Q: The target is an AraC family transcriptional regulator from Aeromonas: MQGYILKNLSKKISIDELAAFVDLNPSYATTLFRKEVGLSPVEFIVSKRIEYVKFLLVTTNKPILDIAMDAGFGSSSRFYDAFTAAVNLTPVAYRKKHSKHHM

The starting nanobody, numbered sequentially like the target, is: QVQLAETGGGLVQPGGARTLSCAASESLDLLNAMGWYRQAPGKPRELVAEILVSGKTNYGDSLKGRFTISRDNAANTVNLQMNNLAPEDTALYYCNAEQVSLFSSEDYWGQGTQVTVSS

In silico complex, binder last:
């Protein structure tokens, strides 16, 4: 029972809810996140955006910049910087490397 | 809501140096990026420098390594060190901050501080 509830709760927790929590309680959230996660709350949100982008790169044929916009990036330069820093590949190279199995 | 306050503007001699500072009402750890833009009369606003939460910095094309951006988390400020200033650097300098959620971003702007390089 509790395992089912936790599994469904973790699947339903959205990054928007996490970001709202961070926005409402910045000092508490910052201290807690750094202690438990090792990243700032914003670094964590950006890391989750990048994971979402990686998913869309592999599972869709959407243009790279459309995917970045869907993930919430407001600047193409900031998107490319964040992706390259996290993945060490360009988004095009990442898609090419990981989408080959569907051909 | 993020409020930004710029300081450090004013009149400076050609070849001189100046440091601009921007204080944020939010912890810098809650902002994805902070930076400086400038607008000279009759010209569009342009990026001068930005620093991302990761520490990565980006600079505008025309600055030729004369400007350095840094963040001070203890002071909750982002600073722009400007060296070897020339009349073409005369502009209104704006602080900018980006606040993010998973699927959206919002930009905040200060009121700007004037830097004037005498001819």

All structures and effects on binding here are computed, not measured.

What comes of giving the nanobody phenylalanine in place of Glu98 and tyrosine in place of Phe103, both in CDR3?

A: Predicted affinity is lower. Glu98 forms a salt bridge with the target's Arg78, which phenylalanine cannot do, and Phe103 rests against the target's Tyr52 and Ala71. The variant cannot be placed reliably, so its contacts are unknown.

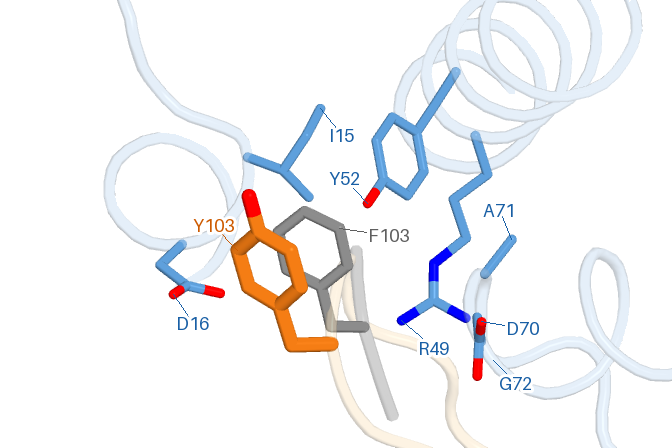
Tyrosine in place of Phe103 near the target's Tyr52 and Ala71, with the old side chain gray, the new one orange and target residues blue. These views use one predicted model apiece and draw its polar contacts as dashes; the discussion ignores those that don't recur across predictions.

Q: What about threonine in place of Ala33 in CDR1, with histidine in place of Leu52 in CDR2?

A: Predicted binding is essentially unchanged. Both original residues lie against the target's Arg78, whereas threonine only grazes it and histidine finds no lasting partner. The nanobody's Lys56 also stops leaning on the target's Asp81. These contacts seem dispensable, but the mutations are not kept.

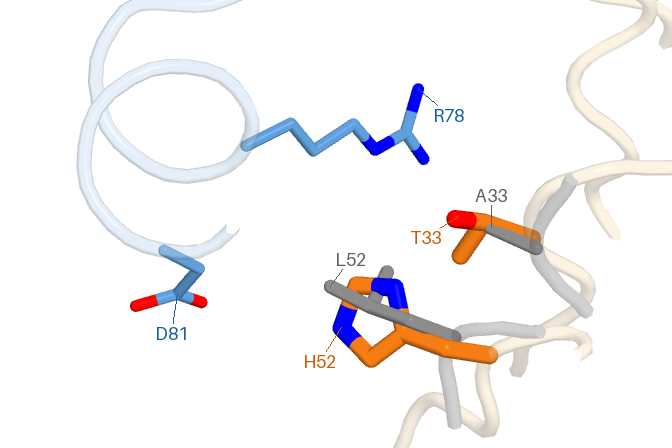
Histidine in place of Leu52 and threonine in place of Ala33, with the target's Arg78 and Asp81.

Q: And histidine in place of Val53 in CDR2, with glutamine in place of Glu98?

A: This pair is computed to be unfavorable, and its pose is uncertain. Val53 sits against the target's Val42 and Glu43. Glutamine keeps the shape of Glu98 without the charge, so both replacements here give up the Arg78 salt bridge, a plausible shared cause.

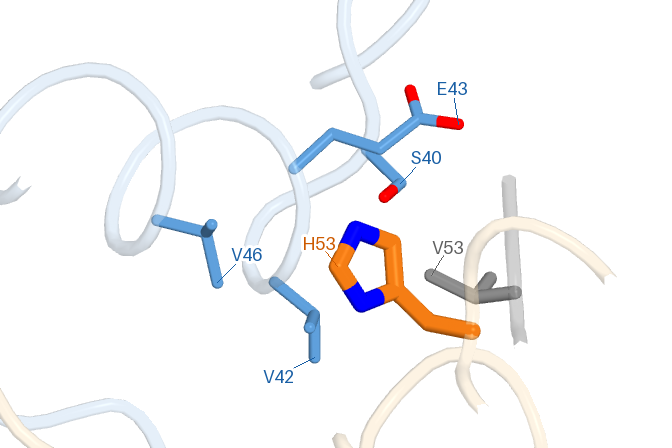
Histidine in place of Val53, with the target's Val42, Glu43 and Val46.

Q: How does serine in place of Asn32 in CDR1 fare, alongside arginine in place of Asn96 in CDR3?

A: Predicted binding is reduced. Asn32 touches the target's Val42, and Asn96 brushes its Arg78. Serine may be too short, or the new arginine may repel Arg78, but no dependable structure tells them apart.

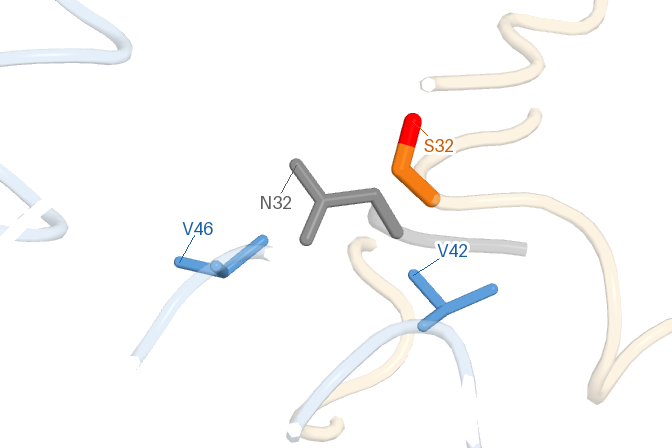
Serine in place of Asn32, with the target's Val42 and Val46.

Q: Next is valine in place of Leu30 in CDR1, with glutamate in place of Leu102 in CDR3.

A: That is predicted to be deleterious. Leu30 meets the target's Pro41, while Leu102 nestles among its Ile15, Lys48 and Arg49. The new arrangement is unresolved, but shortening one leucine and replacing the other with a charge probably costs nonpolar contact.

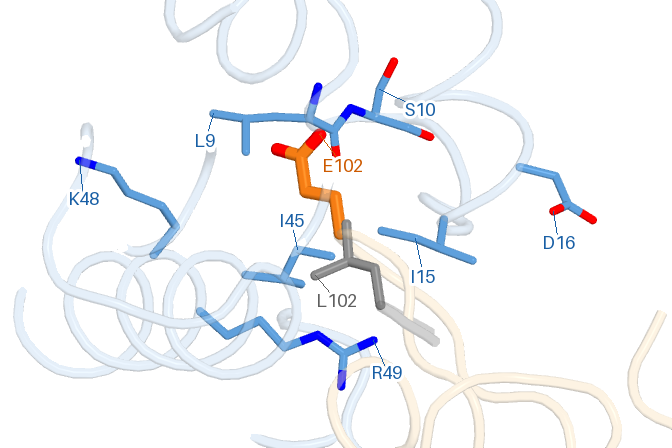
Glutamate in place of Leu102, with the target's Ile15, Lys48 and Arg49.

Q: What if aspartate goes in place of Asn32 and serine in place of Leu102?

A: Predicted affinity is lower, with no trustworthy pose. Aspartate would bring a charge beside the target's hydrophobic Val42. Serine could keep the backbone hydrogen bond from Leu102 to the target's Arg49, but offers little nonpolar surface.

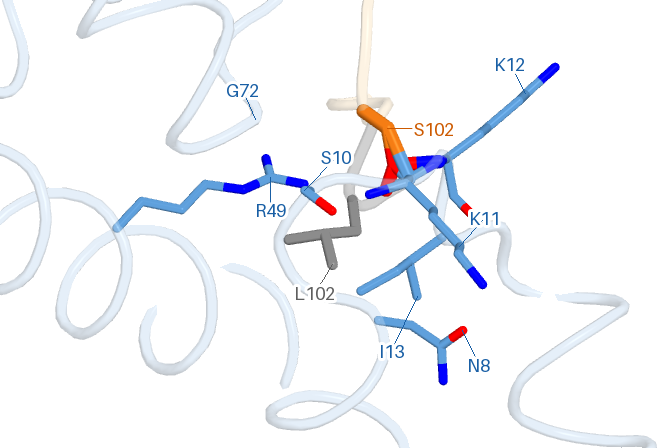
Serine in place of Leu102, with the target's Lys12, Ile13 and Arg49.

Q: And methionine in place of Ser27 in CDR1, with lysine in place of Ser104 in CDR3?

A: Predicted binding is improved, and this becomes the working design. The nanobody's Ser27 has no stable partner, but the longer methionine reaches the target's own Ser27. Lysine preserves the backbone hydrogen bond to the target's Arg49. The added contact may help, though neither mutation is tested alone.

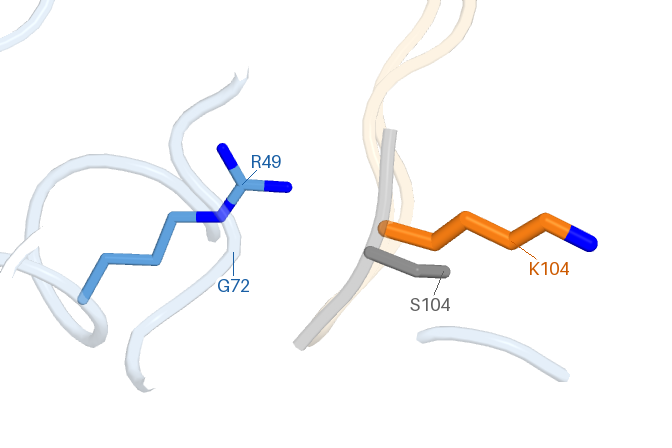
Lysine in place of Ser104, with the target's Arg49 and Gly72.

Q: What does glutamate in place of Ser101 do, with alanine in place of Ser105, both in CDR3?

A: Predicted affinity is much lower, and the complex cannot be modelled with confidence. Ser101 bonds through its backbone to the target's Arg49. Ser105 hydrogen-bonds to Arg49 and the target's Gly72 backbone, and alanine lacks the hydroxyl for that role.

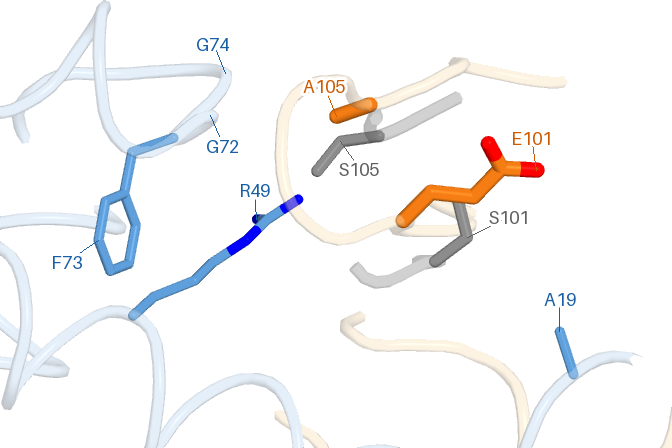
Glutamate in place of Ser101 and alanine in place of Ser105, with the target's Arg49 and Gly72.

Q: How about arginine in place of Leu30 and isoleucine in place of Leu102?

A: Together they are computed to be unfavorable. In the working design, Leu30 lightly touches the target's Pro26, Thr30 and Val42, and Leu102 lies against its Ile15. With the pose in doubt, either arginine's charge or isoleucine's different branching could be responsible.

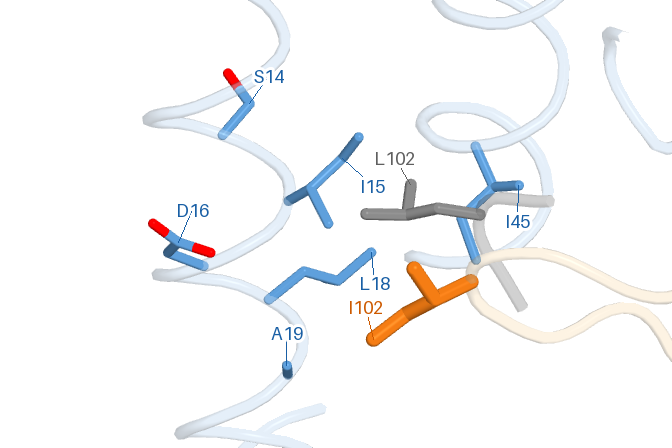
Isoleucine in place of Leu102, with the target's Ile15 and Ile45.

Q: And leucine in place of Phe103, with asparagine in place of Ser105?

A: Predicted binding is reduced, and no clear structure emerges. Leucine lacks the flat ring that meets the target's Tyr52 and Ala71. Asparagine can hydrogen-bond, but perhaps not with the geometry serine offers the target's Arg49 and Gly72.

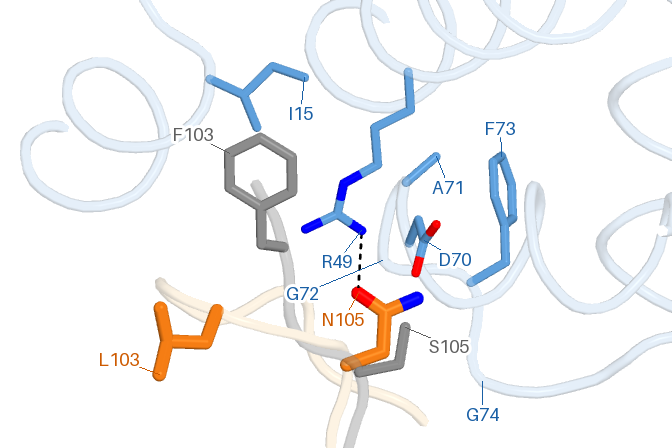
Asparagine in place of Ser105 and leucine in place of Phe103, with the target's Arg49, Ala71 and Gly72.

Q: What follows from threonine in place of Ser105 and tyrosine in place of Asp107, also in CDR3?

A: Predicted affinity is much higher, so both join the working design. Threonine keeps serine's hydrogen bonds, adds a backbone-to-backbone bond with the target's Gly72 and fits against its Gly74. Tyrosine gives up a salt bridge to the target's Arg78 and merely skims Gly74 and Ser75.

The nanobody's Ala33 and Leu52 also leave Arg78, while its Glu50 moves away from the target's like-charged Asp81. A snugger fit along the glycine loop may outweigh the losses, though the credit belongs to the pair.

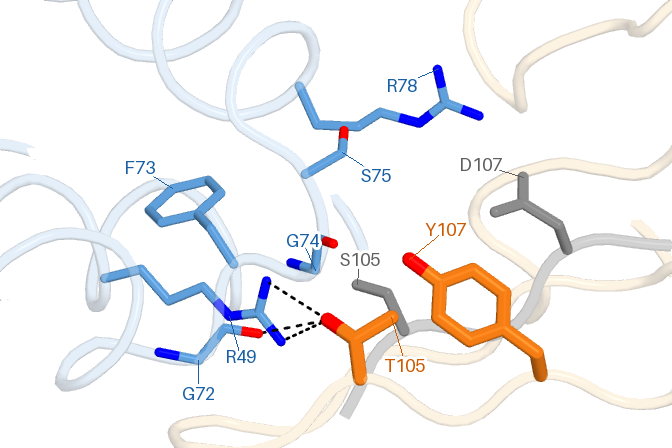
Threonine in place of Ser105 and tyrosine in place of Asp107, with the target's Arg49, Gly72, Gly74 and Arg78.

Q: What happens with serine in place of Met27 and tyrosine in place of Phe103?

A: The combination is predicted to be strongly deleterious. Methionine's contacts with the target's Pro26 and Ser27 disappear, and tyrosine holds neither its Tyr52 nor its Ala71, perhaps because the extra hydroxyl fits poorly. The nanobody's Asp29 and Leu30 gain contacts with the target's Thr30 and Pro26, apparently without compensating.

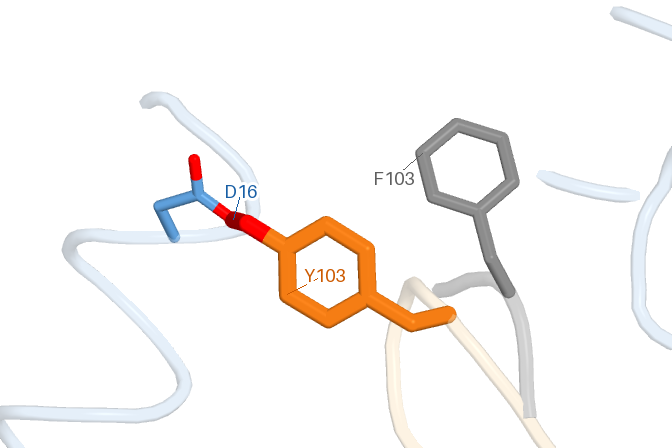
Tyrosine in place of Phe103, with the old binder laid onto the new pose and the target's Asp16 drawn.

Q: And serine in place of Met27 with glutamate in place of Gln99 in CDR3?

A: Predicted affinity is lower. Serine touches the target's Ser27 but misses Pro26. Gln99 rests on the target's Lys12, whereas glutamate sits near its Asp16, where like charges may repel. The nanobody's Val53 also loses the target's Val42.

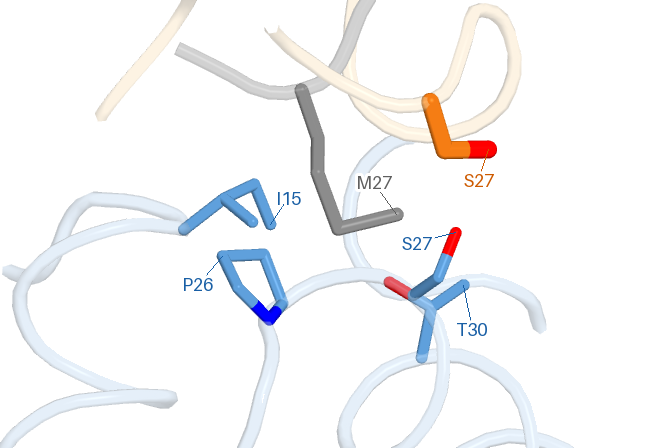
Serine in place of Met27, with the target's Pro26 and Ser27.

Q: What about phenylalanine in place of Leu30 and asparagine in place of Thr105?

A: Predicted binding is greatly reduced. Leu30 now lies against the target's Ile15 and Pro41, where a ring may be too bulky, and asparagine may disturb threonine's bonds to the target's Arg49 and Gly72. Lacking a reliable pose, both explanations are tentative.

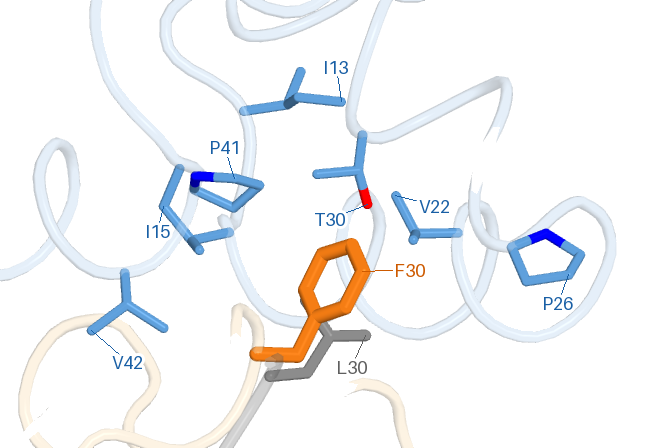
Phenylalanine in place of Leu30, with the target's Ile15 and Pro41.

Q: And glutamate in place of Lys104, with phenylalanine in place of Thr105?

A: They are computed to be highly unfavorable, leaving the pose uncertain. Lys104 bonds to the target's Arg49 through its backbone, so that contact says little about reversing the charge. Phenylalanine removes the hydroxyl and probably crowds the target's Gly72 and Gly74.

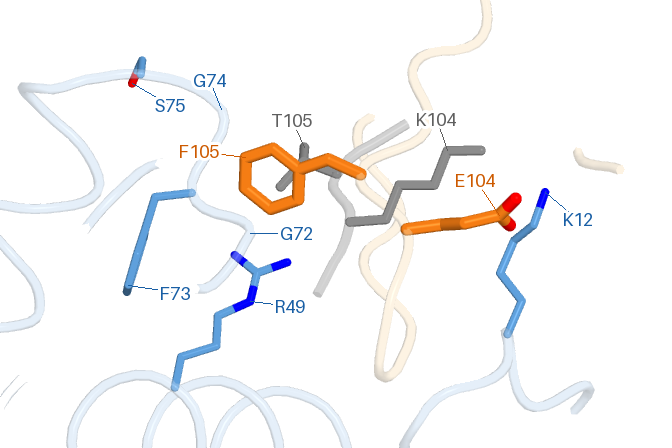
Phenylalanine in place of Thr105 and glutamate in place of Lys104, laid onto the earlier design's pose, with the target's Arg49, Gly72 and Gly74.

Q: How do phenylalanine in place of Asn32 and tyrosine in place of Val100, in CDR3, fare?

A: Predicted affinity is higher, and both enter the working design. Phenylalanine keeps the target's Val42 and also reaches its Arg78. Valine touches only the target's Arg49, while tyrosine adds Ile45 and Val46. The nanobody's Phe103 gains Arg49, although its Lys56 loses a salt bridge to the target's Asp81. The rings plausibly cover more hydrophobic helix surface.

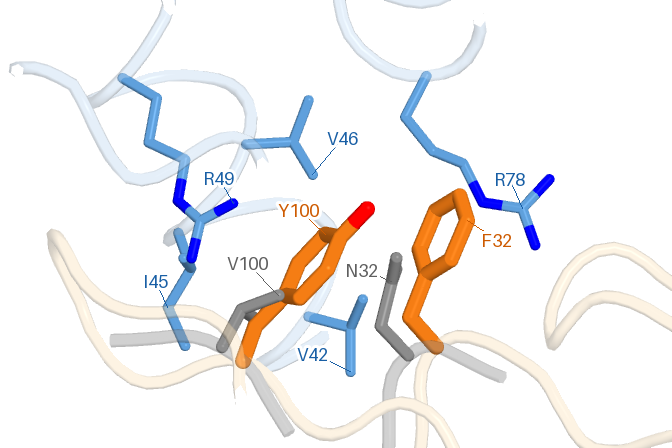
Tyrosine in place of Val100 and phenylalanine in place of Asn32, with the target's Val42, Ile45, Val46, Arg49 and Arg78.

Q: And tyrosine in place of Phe32, with alanine in place of Leu102?

A: Predicted binding is reduced. Tyrosine keeps the same target partners, Val42 and Arg78. Alanine retains the backbone bond to Arg49 but loses the target's Lys48, making it the likelier cause. Elsewhere, the nanobody's Leu30 gains the target's Val22, and its Val53 loses Val42.

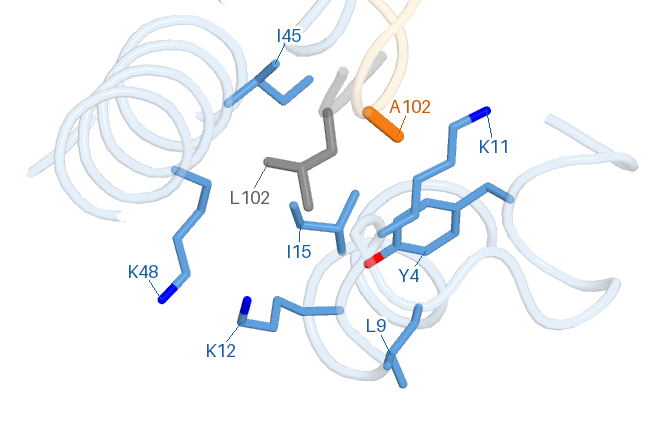
Alanine in place of Leu102, with the target's Ile15, Ile45 and Lys48.

Q: Which design is best overall?

A: The working design carrying Met27, Phe32, Tyr100, Lys104, Thr105 and Tyr107. Its predicted affinity is much higher than at the start, and its interface is modelled confidently.

Its sequence is: QVQLAETGGGLVQPGGARTLSCAASEMLDLLFAMGWYRQAPGKPRELVAEILVSGKTNYGDSLKGRFTISRDNAANTVNLQMNNLAPEDTALYYCNAEQYSLFKTEYYWGQGTQVTVSS

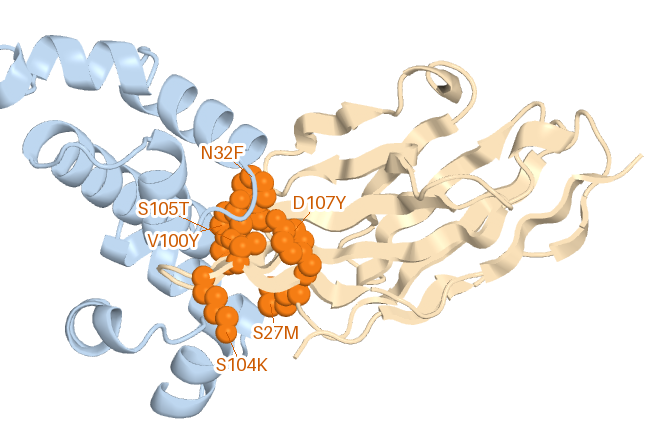
The whole final complex, with the target pale blue, the binder pale orange and side chains that differ from the start as orange spheres.

Q: What does this target want from a binder?

A: The predictions favor a CDR3 that surrounds the target's Arg49, with backbone hydrogen bonds from nanobody positions 101, 102 and 104 and a small hydroxyl side chain at 105, preferably threonine, beside the target's Gly72 and Gly74. They favor an acid at 98 to pair with the target's Arg78, supported by the nanobody's Glu50.

Around that core, they favor aromatic rings at 32 and 100 over the target's Val42, Ile45 and Val46, phenylalanine at 103 against its Tyr52 and Ala71, leucines at 30 and 102, and methionine at 27 reaching its Pro26.

They argue against replacing those leucines, neutralizing Glu98, adding a hydroxyl to Phe103, removing the hydroxyl at 105 or placing an acid near the target's Asp16. Because every step combines two mutations, each single-position preference remains an inference.